A glutamate flanked by hydrophobic residues marks the binding site on the target, a transcriptional regulator LacI/GalR-like sensor domain-containing protein. It sits on a strand that leads into an arginine-rich tail.

Target sequence: MDDVAGGALAVRHLVDAGHRSLAYVSGPPGLNQVRDRRTGALNALAEAGLGPDSLRELPTERLDVAAGRDAGARLLGLADRPTAVFCANDLLALGVLQALYAAGVGVPDDLAIVGYDDIEFAAAAAVPLTSVRQPAVTMGALAAELLLEETESEGTGTPHEHRRVVLSPELVVRRSSLPAR

Starting minibinder, 92 residues: SPHDILSLLIRVRRSEEDPSLYDVNMVYRYRRGGVERVEAELTLEEIFRVLRRRGEDLAKIKEIRIEAINGKEEDLEIVRKLERFVEELRNQ

That glutamate is target Glu170. The binder's third strand pairs with the target strand through backbone hydrogen bonds to Leu171 and Val173, while its first helix faces the tail. All structures and outcomes here are computed predictions, and none is measured in a laboratory. Every substitution is in the binder and is made on the working design, meaning the best design so far.

## Variant 1: position 49

For the arginine 49 to isoleucine variant, predicted affinity falls far below that of the starting design. Arg49, on the first helix, lies against target Ala180 and Arg181 and hydrogen-bonds to the Ala180 backbone. With isoleucine, no reliable complex emerges. A branched, hydrophobic side chain may suit this polar spot poorly.

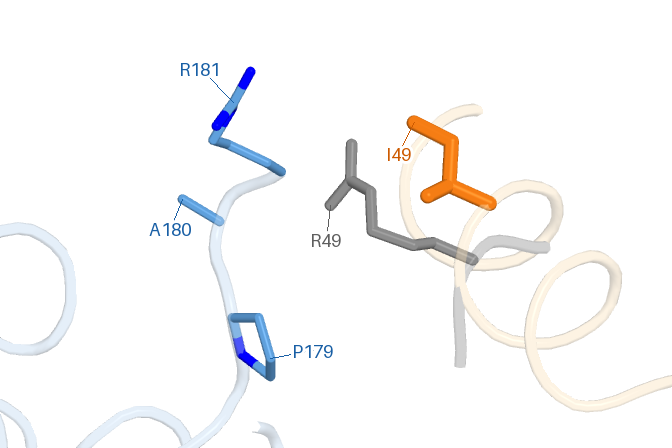
Arginine 49 to isoleucine is overlaid on the earlier pose, with the old side chain gray, the new one orange, and target Pro179, Ala180 and Arg181 blue. Here and below, any dashes link polar atoms that lie close in one sampled model; the text follows the consensus of the predictions, so the two can differ.

## Variant 2: position 35

The substitution is valine 35 to lysine, and the prediction is much weaker binding. Val35, on the pairing strand, rests against target Glu170 and bonds backbone to backbone with Leu171. Although lysine could attract Glu170, the variant cannot be placed with confidence. Valine's preference for strands may matter more than an added charge.

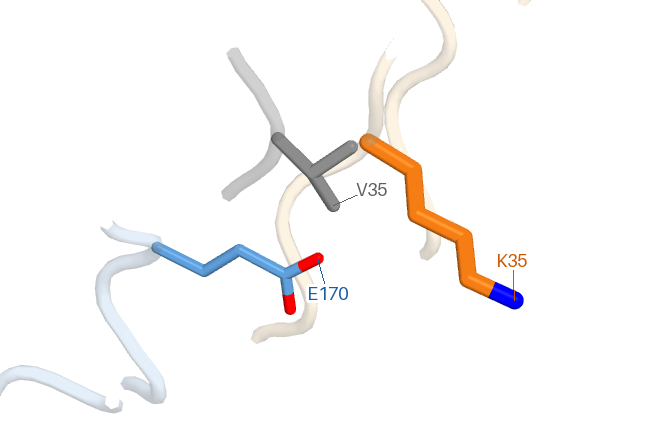
Valine 35 to lysine is shown in the earlier pose beside target Glu170.

## Variant 3: position 38

Changing valine 38 to serine is expected to reduce affinity sharply. The valine makes hydrophobic contact with target Val173, whereas the serine variant has no dependable binding mode. A small polar residue probably gives up both packing and support for the strand.

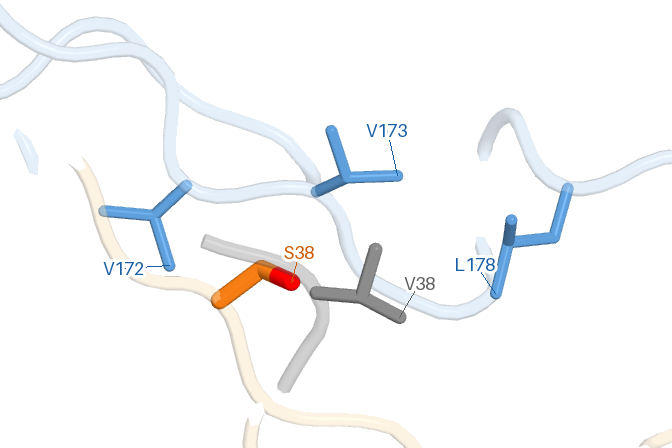
Valine 38 to serine appears in the earlier pose with target Val172, Val173 and Leu178.

## Variant 4: position 48

The predicted affinity conferred by phenylalanine 48 to lysine exceeds that of the working design. Neither residue at this first-helix position keeps a steady contact with the target, so contacts do not explain the gain. Lys48 is carried forward.

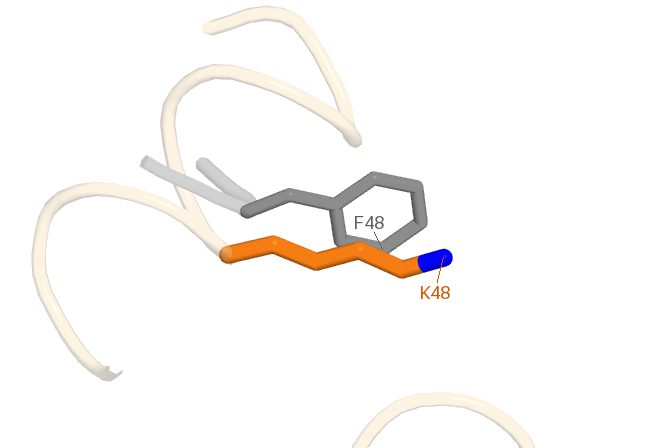
Phenylalanine 48 to lysine is shown with no target residue near enough to draw.

## Variant 5: position 40

Against the working design, alanine 40 to leucine is predicted to make a far poorer binder. Ala40, on the pairing strand, only grazes target Leu178. Leucine might seem able to extend that contact, but no convincing complex forms in the model. There may be too little room for it.

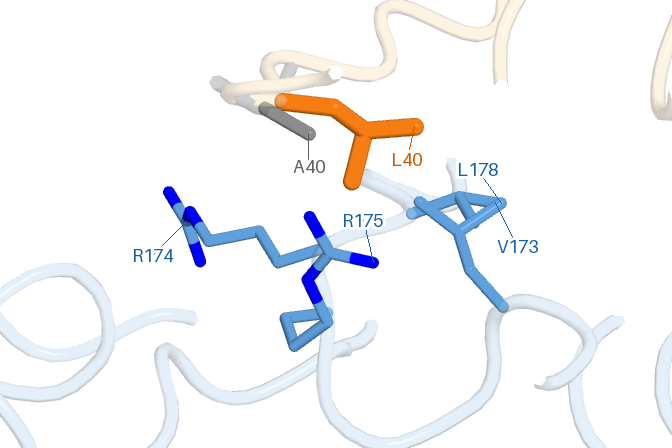
Alanine 40 to leucine is overlaid on the earlier pose near target Val173, Arg174, Arg175 and Leu178.

## Variant 6: position 37

As a result of changing arginine 37 to lysine, predicted affinity is lost. Both residues form a salt bridge with target Glu170, pair with the backbone of Leu171 and Val173, and sit near the like charge of Arg133. The contacts therefore leave the loss unexplained, though arginine's broad guanidinium group may engage the glutamate better.

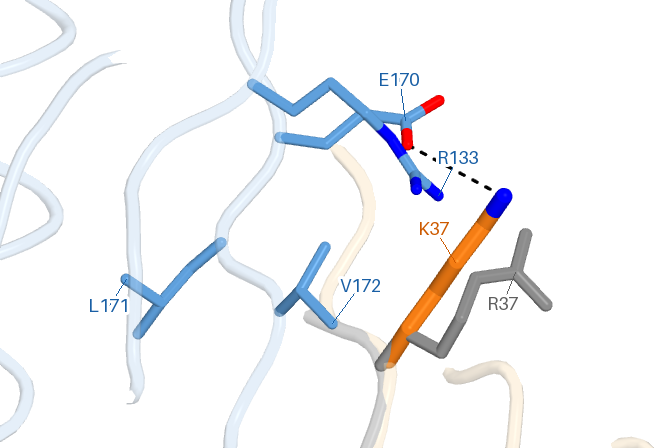
Arginine 37 to lysine is shown with target Arg133, Glu170, Leu171 and Val172.

## Variant 7: position 41

For the glutamate 41 to valine variant, computed affinity falls steeply. Glu41, farther along the pairing strand, hydrogen-bonds through its backbone to target Arg175. Valine has the same backbone groups, so that bond does not explain why the variant's placement becomes uncertain. Negative charge near the arginine-rich tail may help.

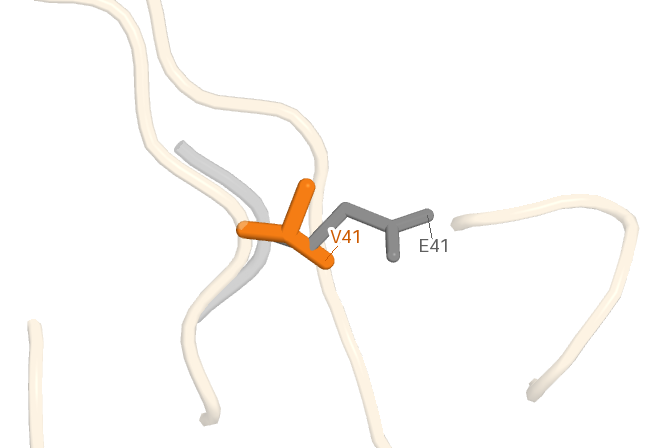
Glutamate 41 to valine appears in the earlier pose, with no target residue close enough to draw.

## Variant 8: positions 32 and 36

The substitutions are arginine 32 to aspartate and glutamate 36 to isoleucine, and the prediction is improved binding. Loop residue Arg32 has no lasting target contact, while Asp32 brushes target Ser168. On the strand, Glu36 lies against target Leu171 and Val173, and Ile36 against Leu9 and Leu171. Isoleucine plausibly suits these hydrophobic neighbors, but the effects of the substitutions cannot be separated. Both join the working design.

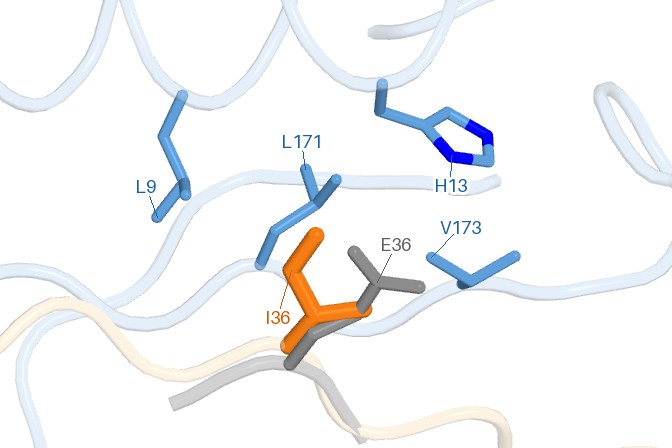
Glutamate 36 to isoleucine is shown with target Leu9, His13, Leu171 and Val173.

## Variant 9: positions 32 and 35

Incorporating aspartate 32 to glutamine and valine 35 to arginine is expected to reduce affinity greatly. Asp32 lightly touches target Ser168, and Val35 engages Glu170 and the Leu171 backbone. The variant has no trustworthy pose. This echoes lysine at position 35, although the loop substitution may also contribute.

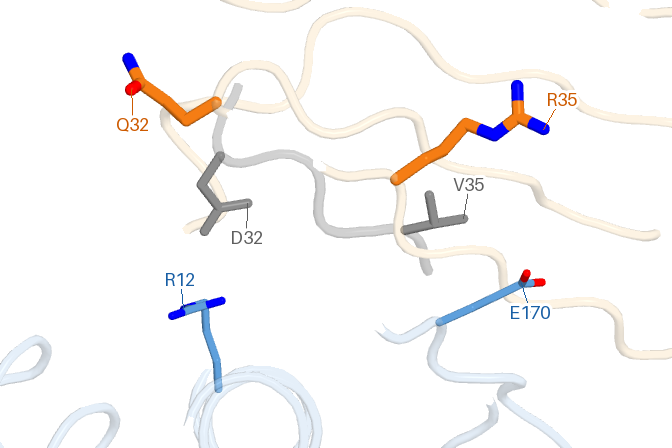
Aspartate 32 to glutamine and valine 35 to arginine are overlaid on the earlier pose with target Arg12 and Glu170.

## Variant 10: positions 53 and 54

The modelled affinity conferred by arginine 53 to tyrosine with arginine 54 to methionine trails the working design's by a wide margin. On the first helix, Arg53 hydrogen-bonds to the backbone of target Ala17 and leans on Pro179, while Arg54 forms a salt bridge with target Asp16. Without them, the binder cannot be reliably positioned. Losing either polar interaction could be responsible.

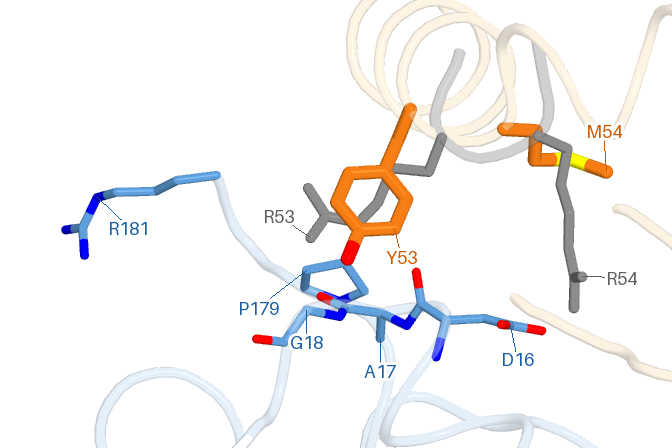
Arginine 53 to tyrosine and arginine 54 to methionine appear in the earlier pose near target Asp16, Ala17 and Pro179.

## Variant 11: position 46

Glutamate 46 to glutamine is predicted to leave a much poorer binder. Glu46 reaches from the first helix to form a salt bridge with target Arg175, whereas Gln46 holds no steady contact. Binder Glu41 also loses its bond to Arg175, and binder Arg37 its packing against target Glu170. Since glutamine is similar in size, charge probably makes the difference.

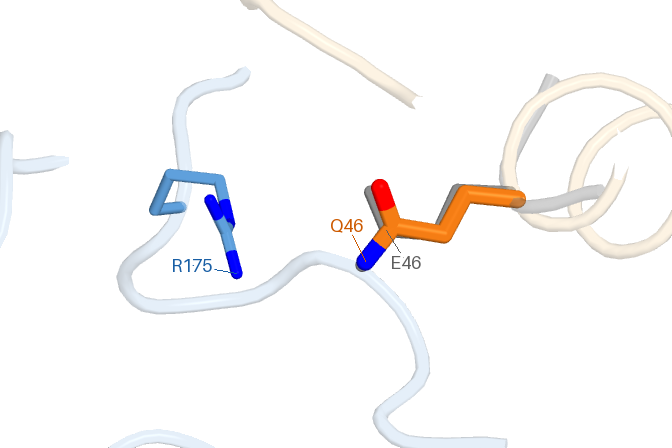
Glutamate 46 to glutamine is shown beside target Arg175.

## Variant 12: position 37

As a result of changing arginine 37 to glutamine, much predicted affinity is lost. Arg37 lies along target Glu170 and pairs with its charge, while the glutamine variant yields no credible complex. With lysine's smaller loss, this suggests that positive charge matters here and that arginine presents it better.

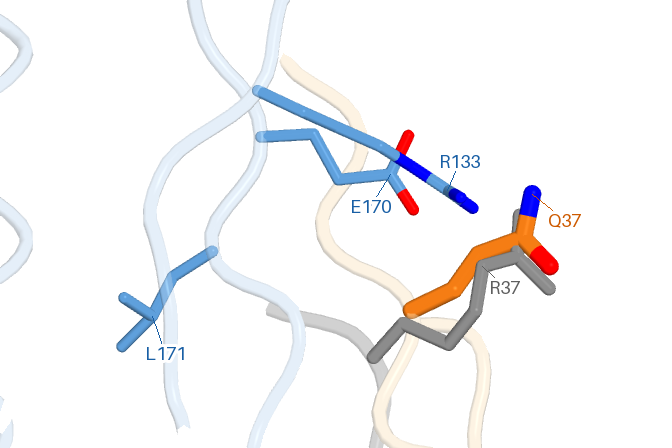
Arginine 37 to glutamine is overlaid on the earlier pose with target Arg133, Glu170 and Leu171.

## Variant 13: position 39

For the glutamate 39 to arginine variant, predicted affinity drops sharply. Strand residue Glu39 contacts target Val172, pairs with the Val173 backbone and forms a salt bridge with Arg174. Reversing the charge leaves no well-defined pose, probably because attraction to Arg174 becomes repulsion.

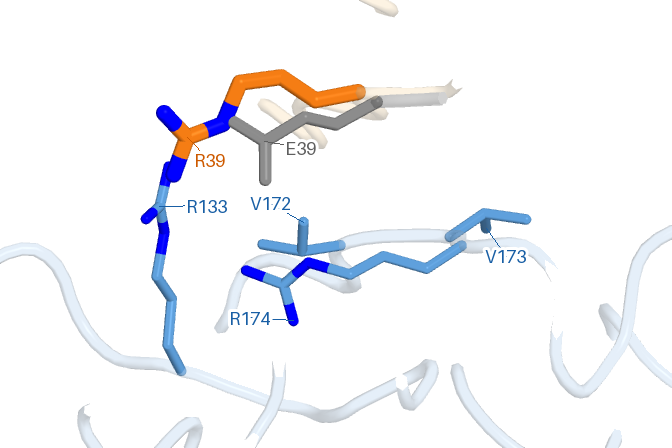
Glutamate 39 to arginine appears in the earlier pose with target Arg133, Val172, Val173 and Arg174.

## Variant 14: position 34

The substitution is glycine 34 to serine, and the prediction is stronger binding. Gly34, early in the pairing strand, only skims target Ser168 and Pro169. Ser34 rests against target Leu9, and neighboring binder Val35 gains a backbone hydrogen bond with Pro169. Being less flexible than glycine, serine may steady this extension of the pairing. It is carried forward.

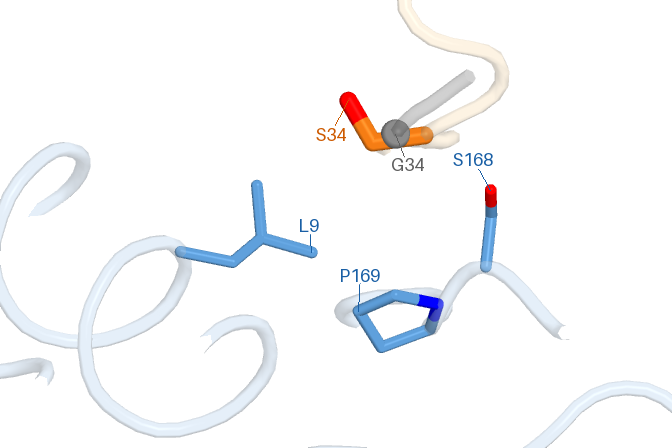
Glycine 34 to serine is shown with target Leu9, Ser168 and Pro169.

## Variant 15: position 49

Changing arginine 49 to serine is expected to leave affinity about level. In the current working design, Arg49 sits near the like charge of target Arg181, and serine instead nestles against that residue. Arginine thus appears dispensable here. Isoleucine's earlier loss may reflect its own chemistry or the different background. The working design keeps Arg49.

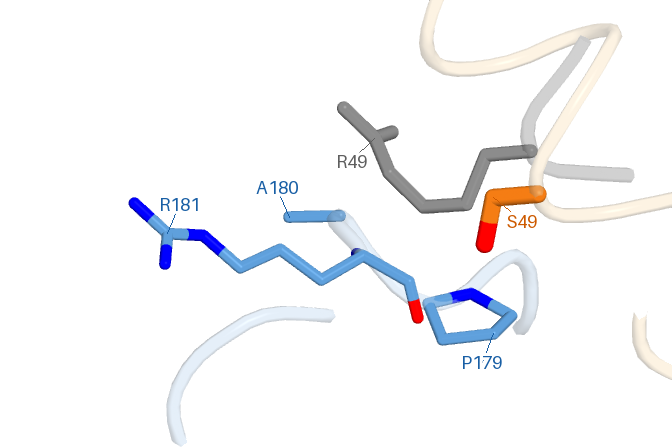
Arginine 49 to serine is shown with target Pro179, Ala180 and Arg181.

## Variant 16: position 33

The computed affinity conferred by glycine 33 to tyrosine falls far short of the working design's. Gly33, where the pairing strand begins, makes glancing contact with target Ser168. Tyr33 meets target Val172 instead, with the binder in a different pose. The original arrangement may need glycine's small size or backbone freedom.

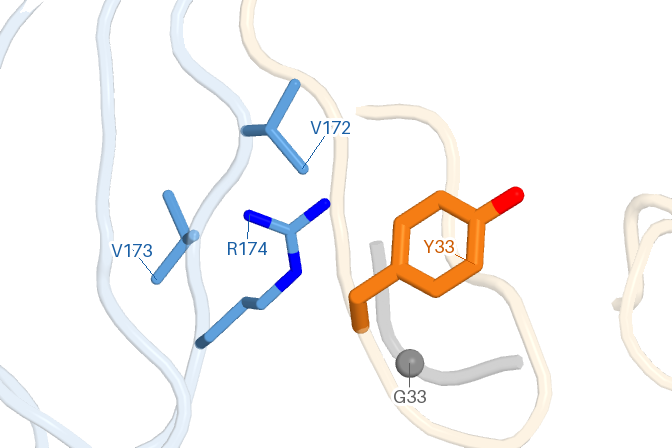
Glycine 33 to tyrosine is shown near target Val172, Val173 and Arg174, with the old binder laid onto the new pose.

## Variant 17: position 36

Against the working design, isoleucine 36 to lysine is predicted to make a far weaker binder. Ile36 sits against target Leu9, and with lysine the model finds no secure placement. Since glutamate is accommodated here in earlier designs, the cost may come from positive charge as well as lost hydrophobic packing.

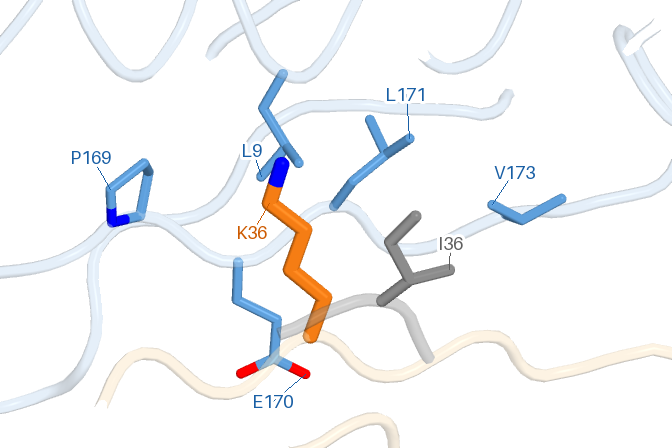
Isoleucine 36 to lysine is overlaid on the earlier pose near target Leu9, Leu171 and Val173.

## Variant 18: position 39

As a result of changing glutamate 39 to tryptophan, a great deal of predicted affinity is lost. Glu39's contacts with target Val172, Val173 and Arg174 give way to an uncertain complex. Tryptophan, like arginine, is larger and cannot form the salt bridge to Arg174, so both variants suggest a preference for an acidic residue.

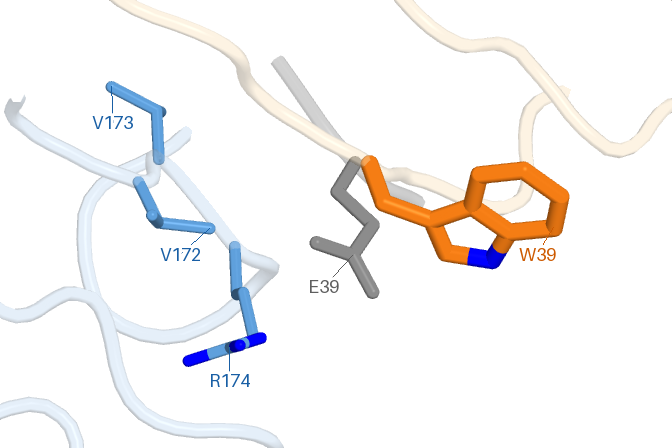
Glutamate 39 to tryptophan appears in the earlier pose with target Val172, Val173 and Arg174.

## What the target wants

The best design overall is variant 14: SPHDILSLLIRVRRSEEDPSLYDVNMVYRYRDGSVIRVEAELTLEEIKRVLRRRGEDLAKIKEIRIEAINGKEEDLEIVRKLERFVEELRNQ

It carries phenylalanine 48 to lysine, arginine 32 to aspartate, glutamate 36 to isoleucine and glycine 34 to serine. It is predicted to bind far better than the start, and its interface is modelled with confidence. In that model, binder Asp32 hydrogen-bonds through its backbone to target Ser168, binder Val38 contacts target Leu178, and binder His3 lies against target Arg12 and hydrogen-bonds to Glu47.

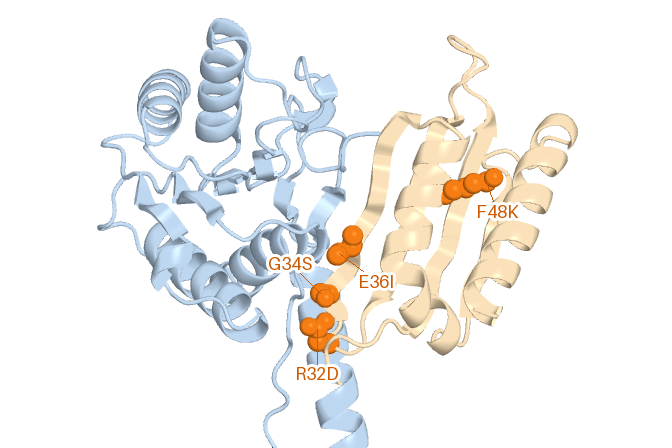
The final complex shows the target in pale blue and the binder in pale orange, with side chains that differ from the start as orange spheres.

The predictions favor a binder strand that pairs with the target backbone from Pro169 to Val173. Along it, they favor branched hydrophobic residues at binder positions 35, 36 and 38, serine over glycine at 34, and small residues at 33 and 40. Complementary charges surround this pairing: binder Arg37 meets target Glu170, binder Glu39 meets target Arg174, and binder Glu46 meets target Arg175, with binder Glu41 nearby.

On the helix, the predictions favor lysine over phenylalanine at 48 and keeping the arginines at 53 and 54, which are tested only together. Position 49 accepts arginine or serine, while isoleucine fares poorly in the starting background. The substitutions to avoid for predicted affinity are those that remove the salt bridges, add bulk at 33 or 40, make 38 small and polar, replace the acid at 41 with a hydrophobic residue, or put positive charge at 35 or 36.